Client: The target is an enoyl-CoA hydratase/isomerase family protein from Actinomycetota.

Target sequence: MLLATINRPERKNAVDQATIDELAHALKQAEERSTRVVILTGAENTFCSGADLSGVREAQFTEALHKLLTQLATSPCVTIAAIDGHALGAGAQLAISCDLRVATERAVVGVPAARLGLVVNHWTVERLTLSACASSSIVA

Starting minibinder: GVRLRVTLPSGRTMIIETDKPLTRAMVEAFRMVLEQFKEEFGDGQRVEAEMSYLSDEGRRLAEALRAAIEDVLNN

Structure prediction before any mutation:
């Protein structure tokens, strides 16, 4: 089991090119190790607020993001989005691309064209995070 | 899709949701997570389920997911 954490709380866990590349690498490693489950989450009070396009070529970023979304959706690993707080824009796309979503009461998944119908209910991210970290590999 | 509400020992709730057809692999993956960390979830947890079915197979897998959660949390 692998826990992958987006850890840019100062940017509300917006994903930039480097974050996408790290997530893609972590998922590839999990697949090579025959990991059964990958959990994607965000640090602190946000899952992922969207894309951070600061200083990057938009076309390259969009291609990398779509490749990651496809990788999440088609992975032989079961992919789980652990959502505490907002999942917006690219964050919503990441959450939707996972096989399963596990959400707290604070979770809000916002996409312009579609809604997931996810009800905002609070749950203890600490307990799930502690369980995932205590006995499993963590992406550094 | 499937939506399942789990009440944790703290009294807080957790929503498990998928908009994809629920698969046996997904049920087993979630069972593995629960088994790995069942001591963290505690005993006697109430499981409430709000489920929508697309097919008889989808309903059976959703019931298996609910049963897996109850089995781990109550044993």
């Amino acid at each position: 089991m692998l826990l992958a954490t987006i850890n840019r709380p100062e940017r509300k866990n917006a994903v930039d090119q480097a974050t996408i590349d790290e997530l893609a690498h972590a998922l590839k490693q999990a697949e090579e190790r025959s990991t059964r489950v990958v959990i994607l989450t965000g640090a602190e009070n946000t899952f992922c607020s969207g894309a951070d396009l600061s200083g990057v070529r938009e076309a390259q970023f969009t291609e990398a993001l779509h490749k990651l979304l496809t990788q999440l959706a088609t992975s032989p690993c079961v992919t789980i989005a652990a959502i505490d707080g907002h999942a917006l824009g690219a964050g919503a796309q990441l959450a939707i691309s996972c096989d399963l979503r596990v959400a707290t009461e604070r979770a809000v998944v916002g996409v312009p064209a579609a809604r997931l119908g996810l009800v905002v209910n609070h749950w203890t991210v600490e307990r799930l995070t502690l369980s995932a970290c205590a006995s499993s590999s963590i992406v550094a | 899709g499937v939506r399942l509400r789990v009440t944790l020992p703290s009294g807080r709730t957790m929503i498990i949701e998928t908009d994809k057809p629920l698969t046996r692999a997904m049920v087993e993956a979630f069972r593995m997570v629960l088994e790995q960390f069942k001591e963290e979830f505690g005993d006697g947890q109430r499981v409430e389920a709000e489920m929508s079915y697309l097919s008889d197979e989808g309903r059976r897998l959703a019931e298996a997911l609910r049963a897996a959660i109850e089995d781990v949390l109550n044993n």

Consultant: Every structure and every effect on binding discussed here comes from computation, not from measurement.

Client: What does I16R do, in the binder's second strand?

Consultant: It is predicted to weaken binding sharply. Ile16 rests against the target's Val102, whereas the arginine variant has no reliable placement. A long, charged side chain probably suits that hydrophobic contact poorly.

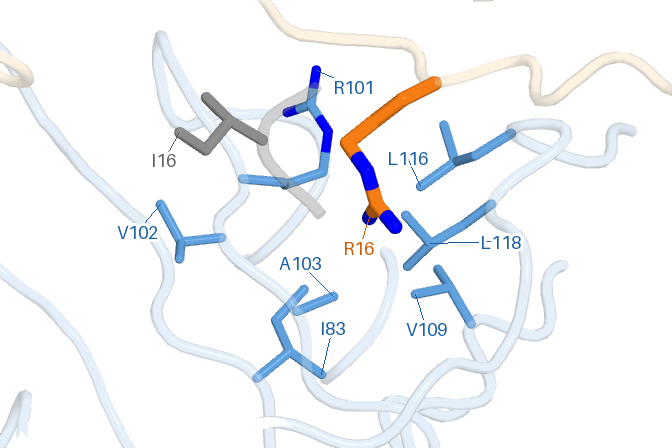
I16R overlaid on the template's pose near the target's Val102 and Ala103, with the old side chain gray, the new one orange and target residues blue. Throughout, dashed lines are the polar contacts of just the one model drawn; a bond that most other predictions lack is treated as absent in the text.

Client: And E17D, next along the strand?

Consultant: That is expected to hurt. Glu17 pairs its backbone with the target's Arg101 and forms a salt bridge to the same residue. Aspartate keeps the charge but is one carbon shorter, so reach may matter, though the variant's pose is too uncertain to tell.

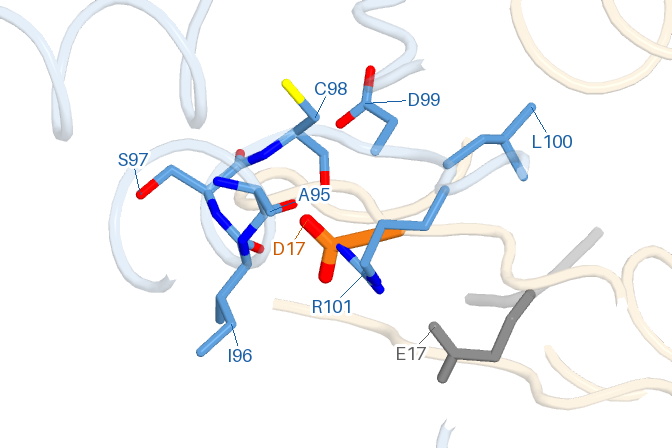
E17D overlaid on the template's pose, with the target's Asp99, Leu100 and Arg101.

Client: What about E17D/K20R?

Consultant: The pair is predicted to bind worse. The binder's Lys20, in the loop after the strand, forms a salt bridge with the target's Asp99 and a hydrogen bond to the Ser97 backbone. Arginine could do both, but no dependable pose emerges. Since E17D is unfavorable alone, K20R cannot be blamed.

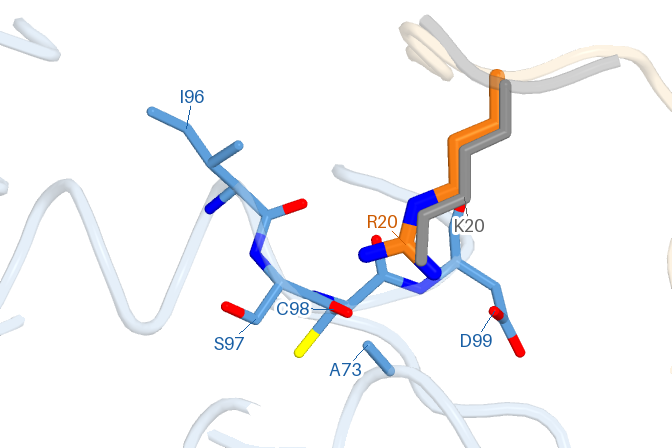
K20R overlaid on the template's pose, near the target's Ser97 and Asp99.

Client: And E17D/A29T?

Consultant: A large loss of binding is predicted. Ala29, in the binder's first helix, touches the target's Val37 and Val78. Threonine adds bulk and a hydroxyl there, which may compound the cost of Asp17, but this complex is also too uncertain to interpret.

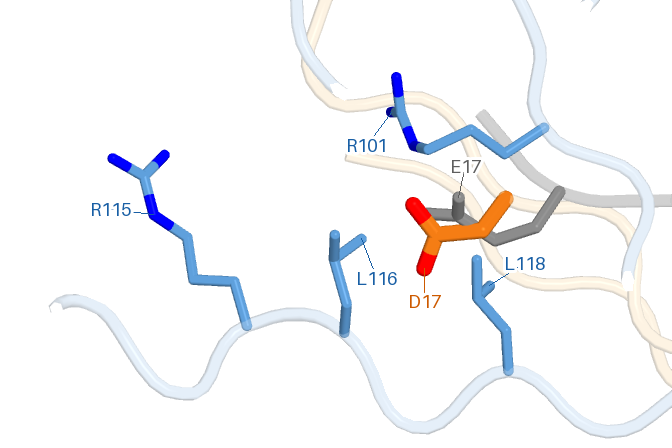
E17D with the target's Arg101, Arg115, Leu116 and Leu118.

Client: How does V33I fare, further along that helix?

Consultant: Predicted binding is essentially unchanged. Val33 only grazes the target's Met1 and Val37, while isoleucine meets its Ile39 and Ile80 as the binder shifts. The new hydrophobic contacts bring no net advantage, so the starting design remains the template.

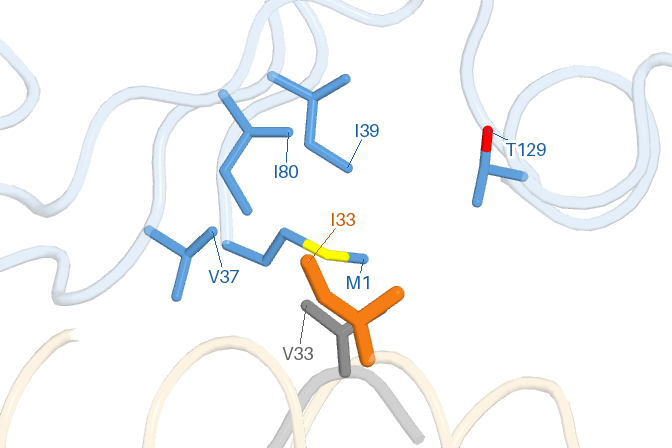
V33I among the target's Met1, Val37, Ile39 and Ile80.

Client: What about E39F, also in the first helix?

Consultant: It is expected to hurt. Glu39 has no consistent contact with the target, and the phenylalanine variant cannot be placed with confidence. Losing a soluble, helix-friendly residue might matter, but the contacts offer no explanation.

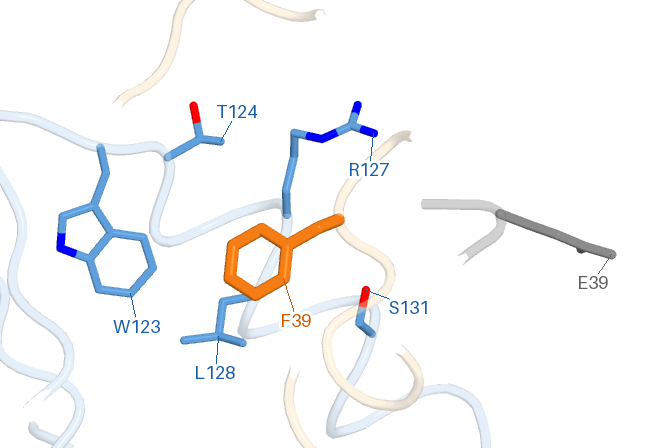
E39F overlaid on the template's pose, near the target's Trp123, Arg127 and Leu128.

Client: And E17D/R59S?

Consultant: This is predicted to strengthen binding, and it becomes the template. The pose shifts, with Asp17 keeping both the backbone pairing and the salt bridge to the target's Arg101. Position 59, in the binder's second helix, has no steady target contact as arginine or serine. Because E17D alone is unfavorable, R59S seems to make the difference, by some indirect route.

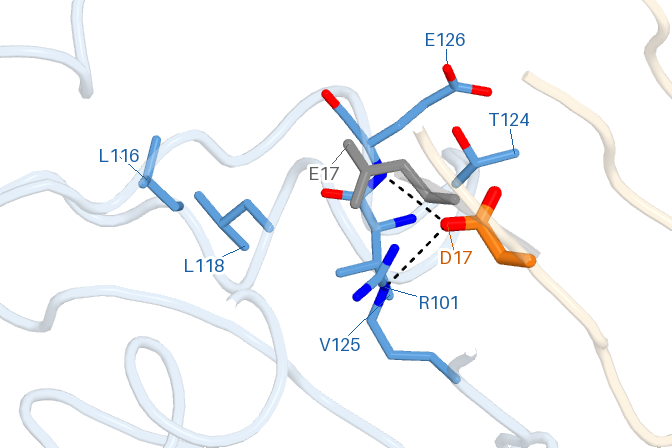
E17D with the target's Arg101, Leu116 and Leu118.

Client: What does A29T do on this template?

Consultant: It makes little difference to predicted binding, and is not kept. Threonine touches the target's Val37 and Val78 just as alanine does, and a shift brings the binder's Val33 against Val37. The site apparently accommodates a slightly larger residue here.

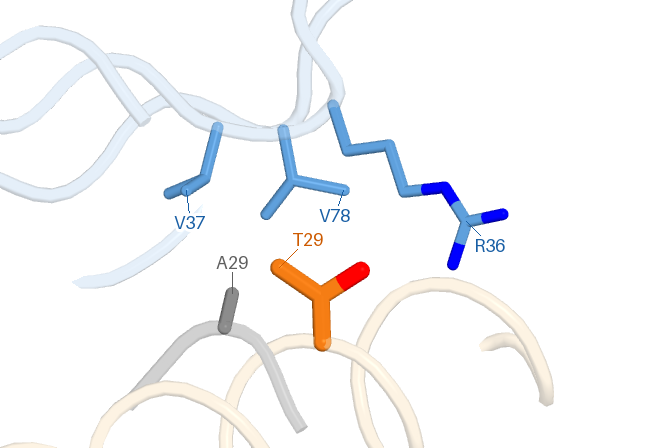
A29T beside the target's Arg36, Val37 and Val78.

Client: And K20R/A29T?

Consultant: Together they are predicted to bind worse. In this template, Lys20 bonds to the target's Ala73 backbone and forms a salt bridge with Asp99. Arginine keeps both, packs against Asp99 and reaches the Ser97 backbone, while Thr29 retains its valine neighbors. A29T alone is neutral, which implicates K20R in this setting, although its added contacts do not reveal why.

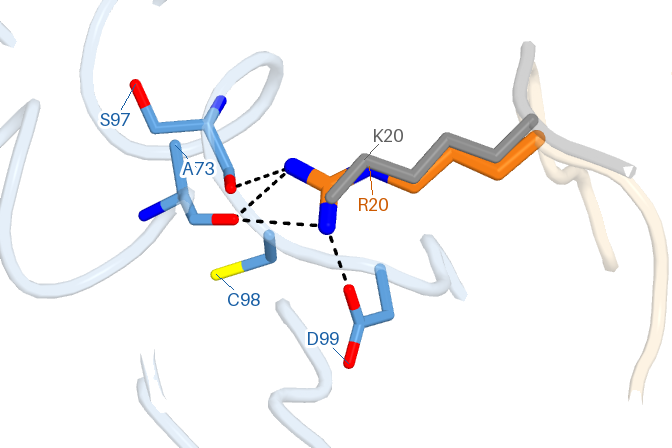
K20R near the target's Ala73, Ser97 and Asp99.

Client: What about M26I, early in the first helix?

Consultant: Binding is predicted to weaken greatly. Met26 lies against the target's Val78 and Leu100, and with isoleucine the binder finds no settled position. Both are hydrophobic, so shape is the likely issue: methionine is long and flexible, while isoleucine branches close to the backbone.

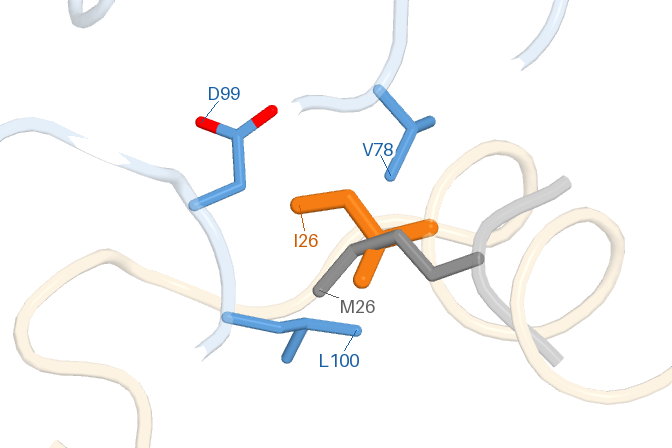
M26I with the target's Val78, Asp99 and Leu100.

Client: How about A29T/V33I?

Consultant: That combination is expected to hurt badly. Thr29 still meets the target's Val37 and Val78, while Ile33 adds Val37 to the Ile39 contact that valine makes, and the pose moves. Each mutation is neutral alone, though on different templates. Enlarging two residues a helical turn apart may crowd the surface around Val37.

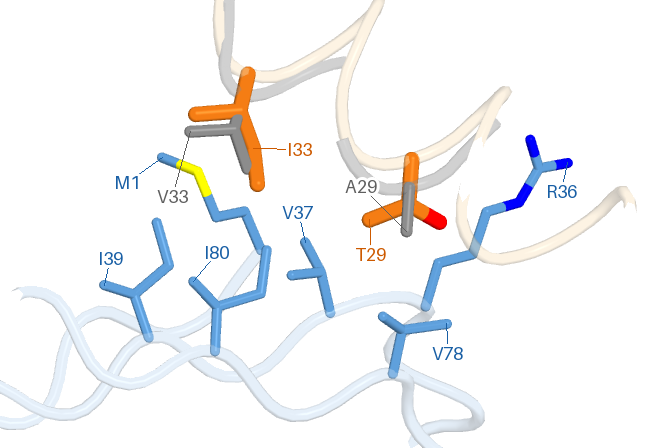
A29T/V33I facing the target's Val37, Ile39, Val78 and Ile80.

Client: Back in the second strand, what does I15K do?

Consultant: The variant is predicted to bind far worse. Ile15 hydrogen bonds to the target's Ala103 backbone to backbone, and the lysine variant has no trustworthy pose. Lysine has the same backbone groups, so the loss may come from removing a branched, hydrophobic residue that steadies the strand.

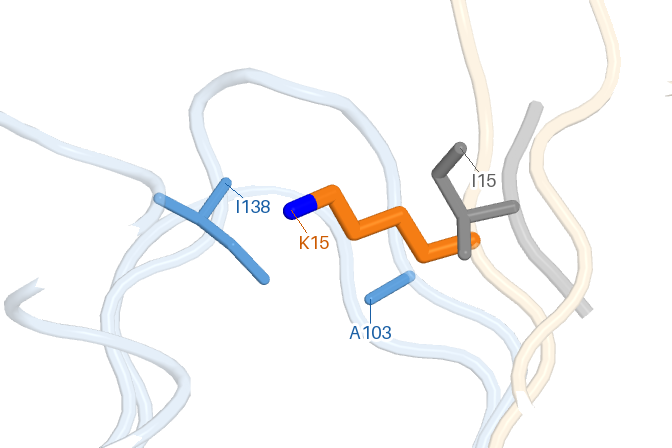
I15K near the target's Ala103 and Ile138.

Client: And its neighbor, M14R?

Consultant: It is expected to help, and joins the template. Met14 only brushes the target's Val102 and Ala103, whereas arginine lies against Thr104 and forms a salt bridge with Glu105. A long, positive side chain plausibly suits this polar, acidic loop. The binder's Phe37 and Phe41 also gain contacts with the target's Ile39 and Val102, respectively.

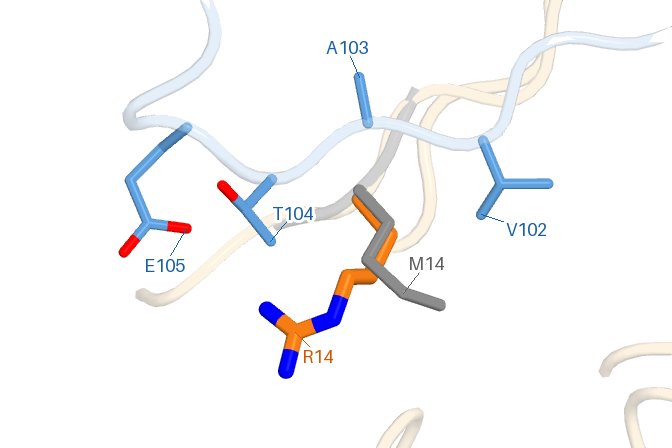
M14R with the target's Val102, Ala103, Thr104 and Glu105.

Client: What about K20R/A29T/Q45L?

Consultant: The trio is predicted to strengthen binding and is carried forward. Arg20 keeps the salt bridge to the target's Asp99, lies against Ala73 and bonds to the Ser97 backbone. Thr29 extends its contacts to Ile80 and Leu100. As the pose shifts, the binder's Thr13 gains hydrogen bonds to Glu105, while its Met26, Phe30 and Met32 lose contacts with Asp99, Val102 and Arg36, respectively.

Loop position 45 has no lasting target contact before or after. K20R/A29T is unfavorable on the earlier template, but both Leu45 and Arg14 are new since then, so no single mutation earns the credit.

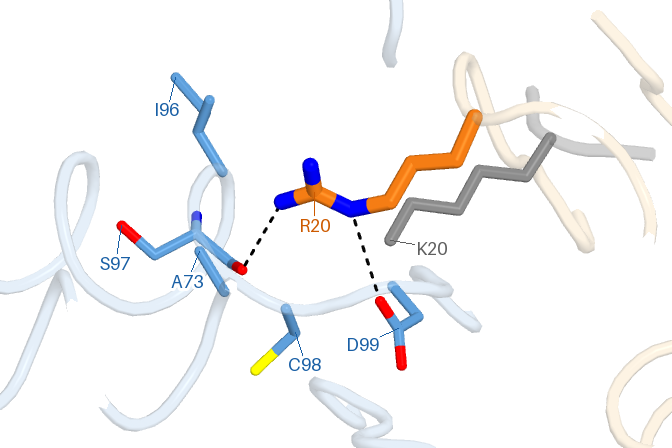
K20R beside the target's Ala73, Ser97 and Asp99.

Client: What happens with R20N?

Consultant: Weaker binding is predicted. Asparagine manages a hydrogen bond to the target's Asp99 but gives up the salt bridge and the contacts with Ala73 and Ser97. The binder shifts, and its Thr18 leaves the target's Leu100. This site seems to need the length and charge that lysine and arginine share.

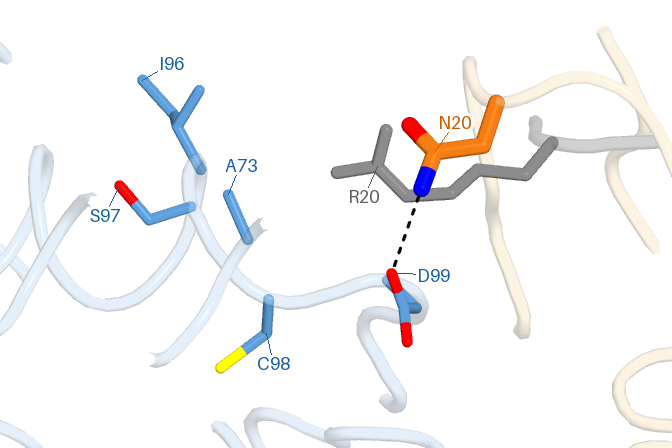
R20N with the target's Ala73, Ser97 and Asp99.

Client: And F37W, in the first helix?

Consultant: It is expected to hurt considerably. Tryptophan touches the target's Val102 as phenylalanine does, but the pose changes, pulling the binder's Arg14 off Thr104 and its Val33 off Val102. The larger ring probably keeps its own contact at the expense of others.

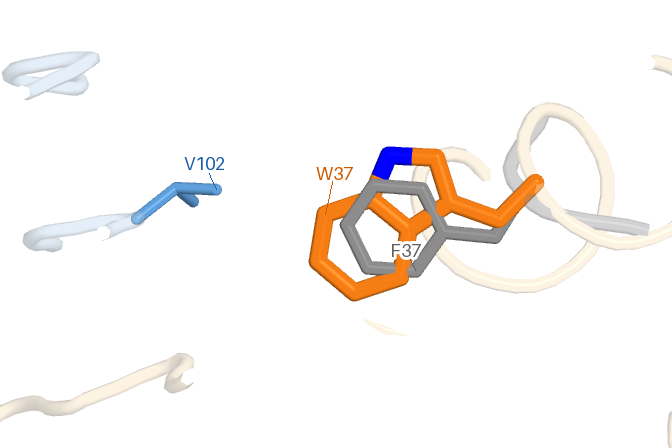
F37W beside the target's Val102, with the old binder overlaid on the new pose.

Client: How does D17E/R20F/M32L fare?

Consultant: It is predicted to bind much worse. In the template, Asp17 engages the target's Arg101, Arg20 engages Asp99, and Met32, in the first helix, rests on Met1 and Val37. The variant yields no credible pose. Phenylalanine cannot form a salt bridge, making R20F a natural suspect, but the three effects are not separated.

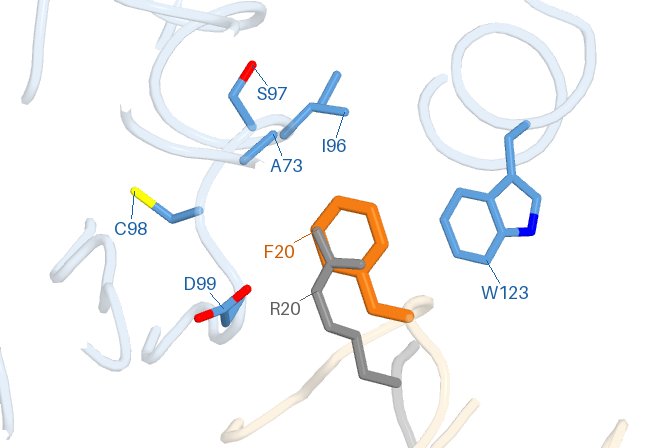
R20F near the target's Ala73, Ser97 and Asp99.

Client: What about T18L/S52P?

Consultant: These are predicted to weaken binding severely, leaving the pose unresolved. Thr18, in the second strand, hydrogen bonds to the target's Asp99 backbone and touches Leu100, and leucine lacks its hydroxyl. Ser52 makes no regular target contact, but proline could disrupt the binder's third strand. Either mutation might be responsible.

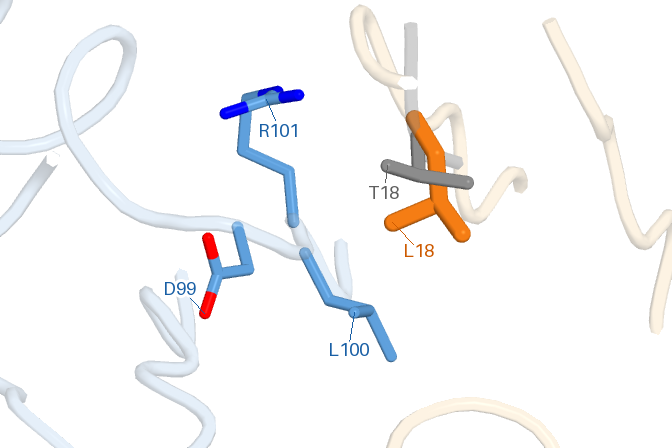
T18L overlaid on the template's pose, with the target's Asp99, Leu100 and Arg101.

Client: And D17E alone?

Consultant: Restoring glutamate is expected to help, and it is kept. The pose shifts, but the backbone pairing and salt bridge with the target's Arg101 persist. The longer side chain may allow a more comfortable geometry, consistent with the earlier cost of E17D alone.

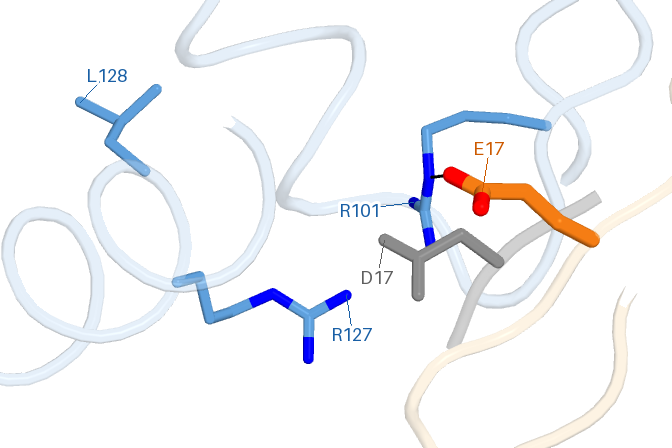
D17E with the target's Arg101, Arg127 and Leu128.

Client: Which design comes out best overall?

Consultant: That variant, which differs from the start by M14R/K20R/A29T/Q45L/R59S. It is predicted to bind far better than the starting design, and its interface is modelled with confidence.

Final sequence: GVRLRVTLPSGRTRIIETDRPLTRAMVETFRMVLEQFKEEFGDGLRVEAEMSYLSDEGSRLAEALRAAIEDVLNN

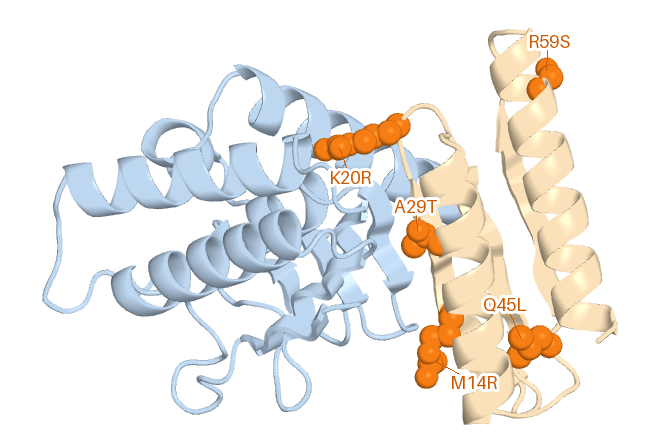
The whole final complex, with the target pale blue, the binder pale orange and side chains that differ from the start as orange spheres.

Client: So what does this target want from a binder?

Consultant: The predictions favor a strand that pairs with the target's Arg101 and Ala103, with hydrophobic Ile15 and Ile16, the latter against Val102. Around it they favor complementary charges: the binder's Glu17 and Asp19 facing Arg101, Asp19 also reaching Arg127, and a long, positive residue at position 20 facing Asp99. Thr13 and Thr18 supply hydrogen bonds. Arginine is preferred at position 14, beside the target's Thr104, although its Glu105 salt bridge is absent from the final model.

They also favor a closely fitted, mostly hydrophobic helix face: the binder's Met26 and Phe30 on Leu100, a small residue at 29 by Val37 and Val78, Met32 on Met1 and Val37, and Val33 and Phe37 on Val102.

They argue against positive charges at binder positions 15 and 16, a short neutral residue at 20, isoleucine at 26, tryptophan at 37, phenylalanine at 39, and enlarging 29 and 33 together. Extra contacts do not ensure better predicted binding, and a mutation's value can depend on the rest of the binder.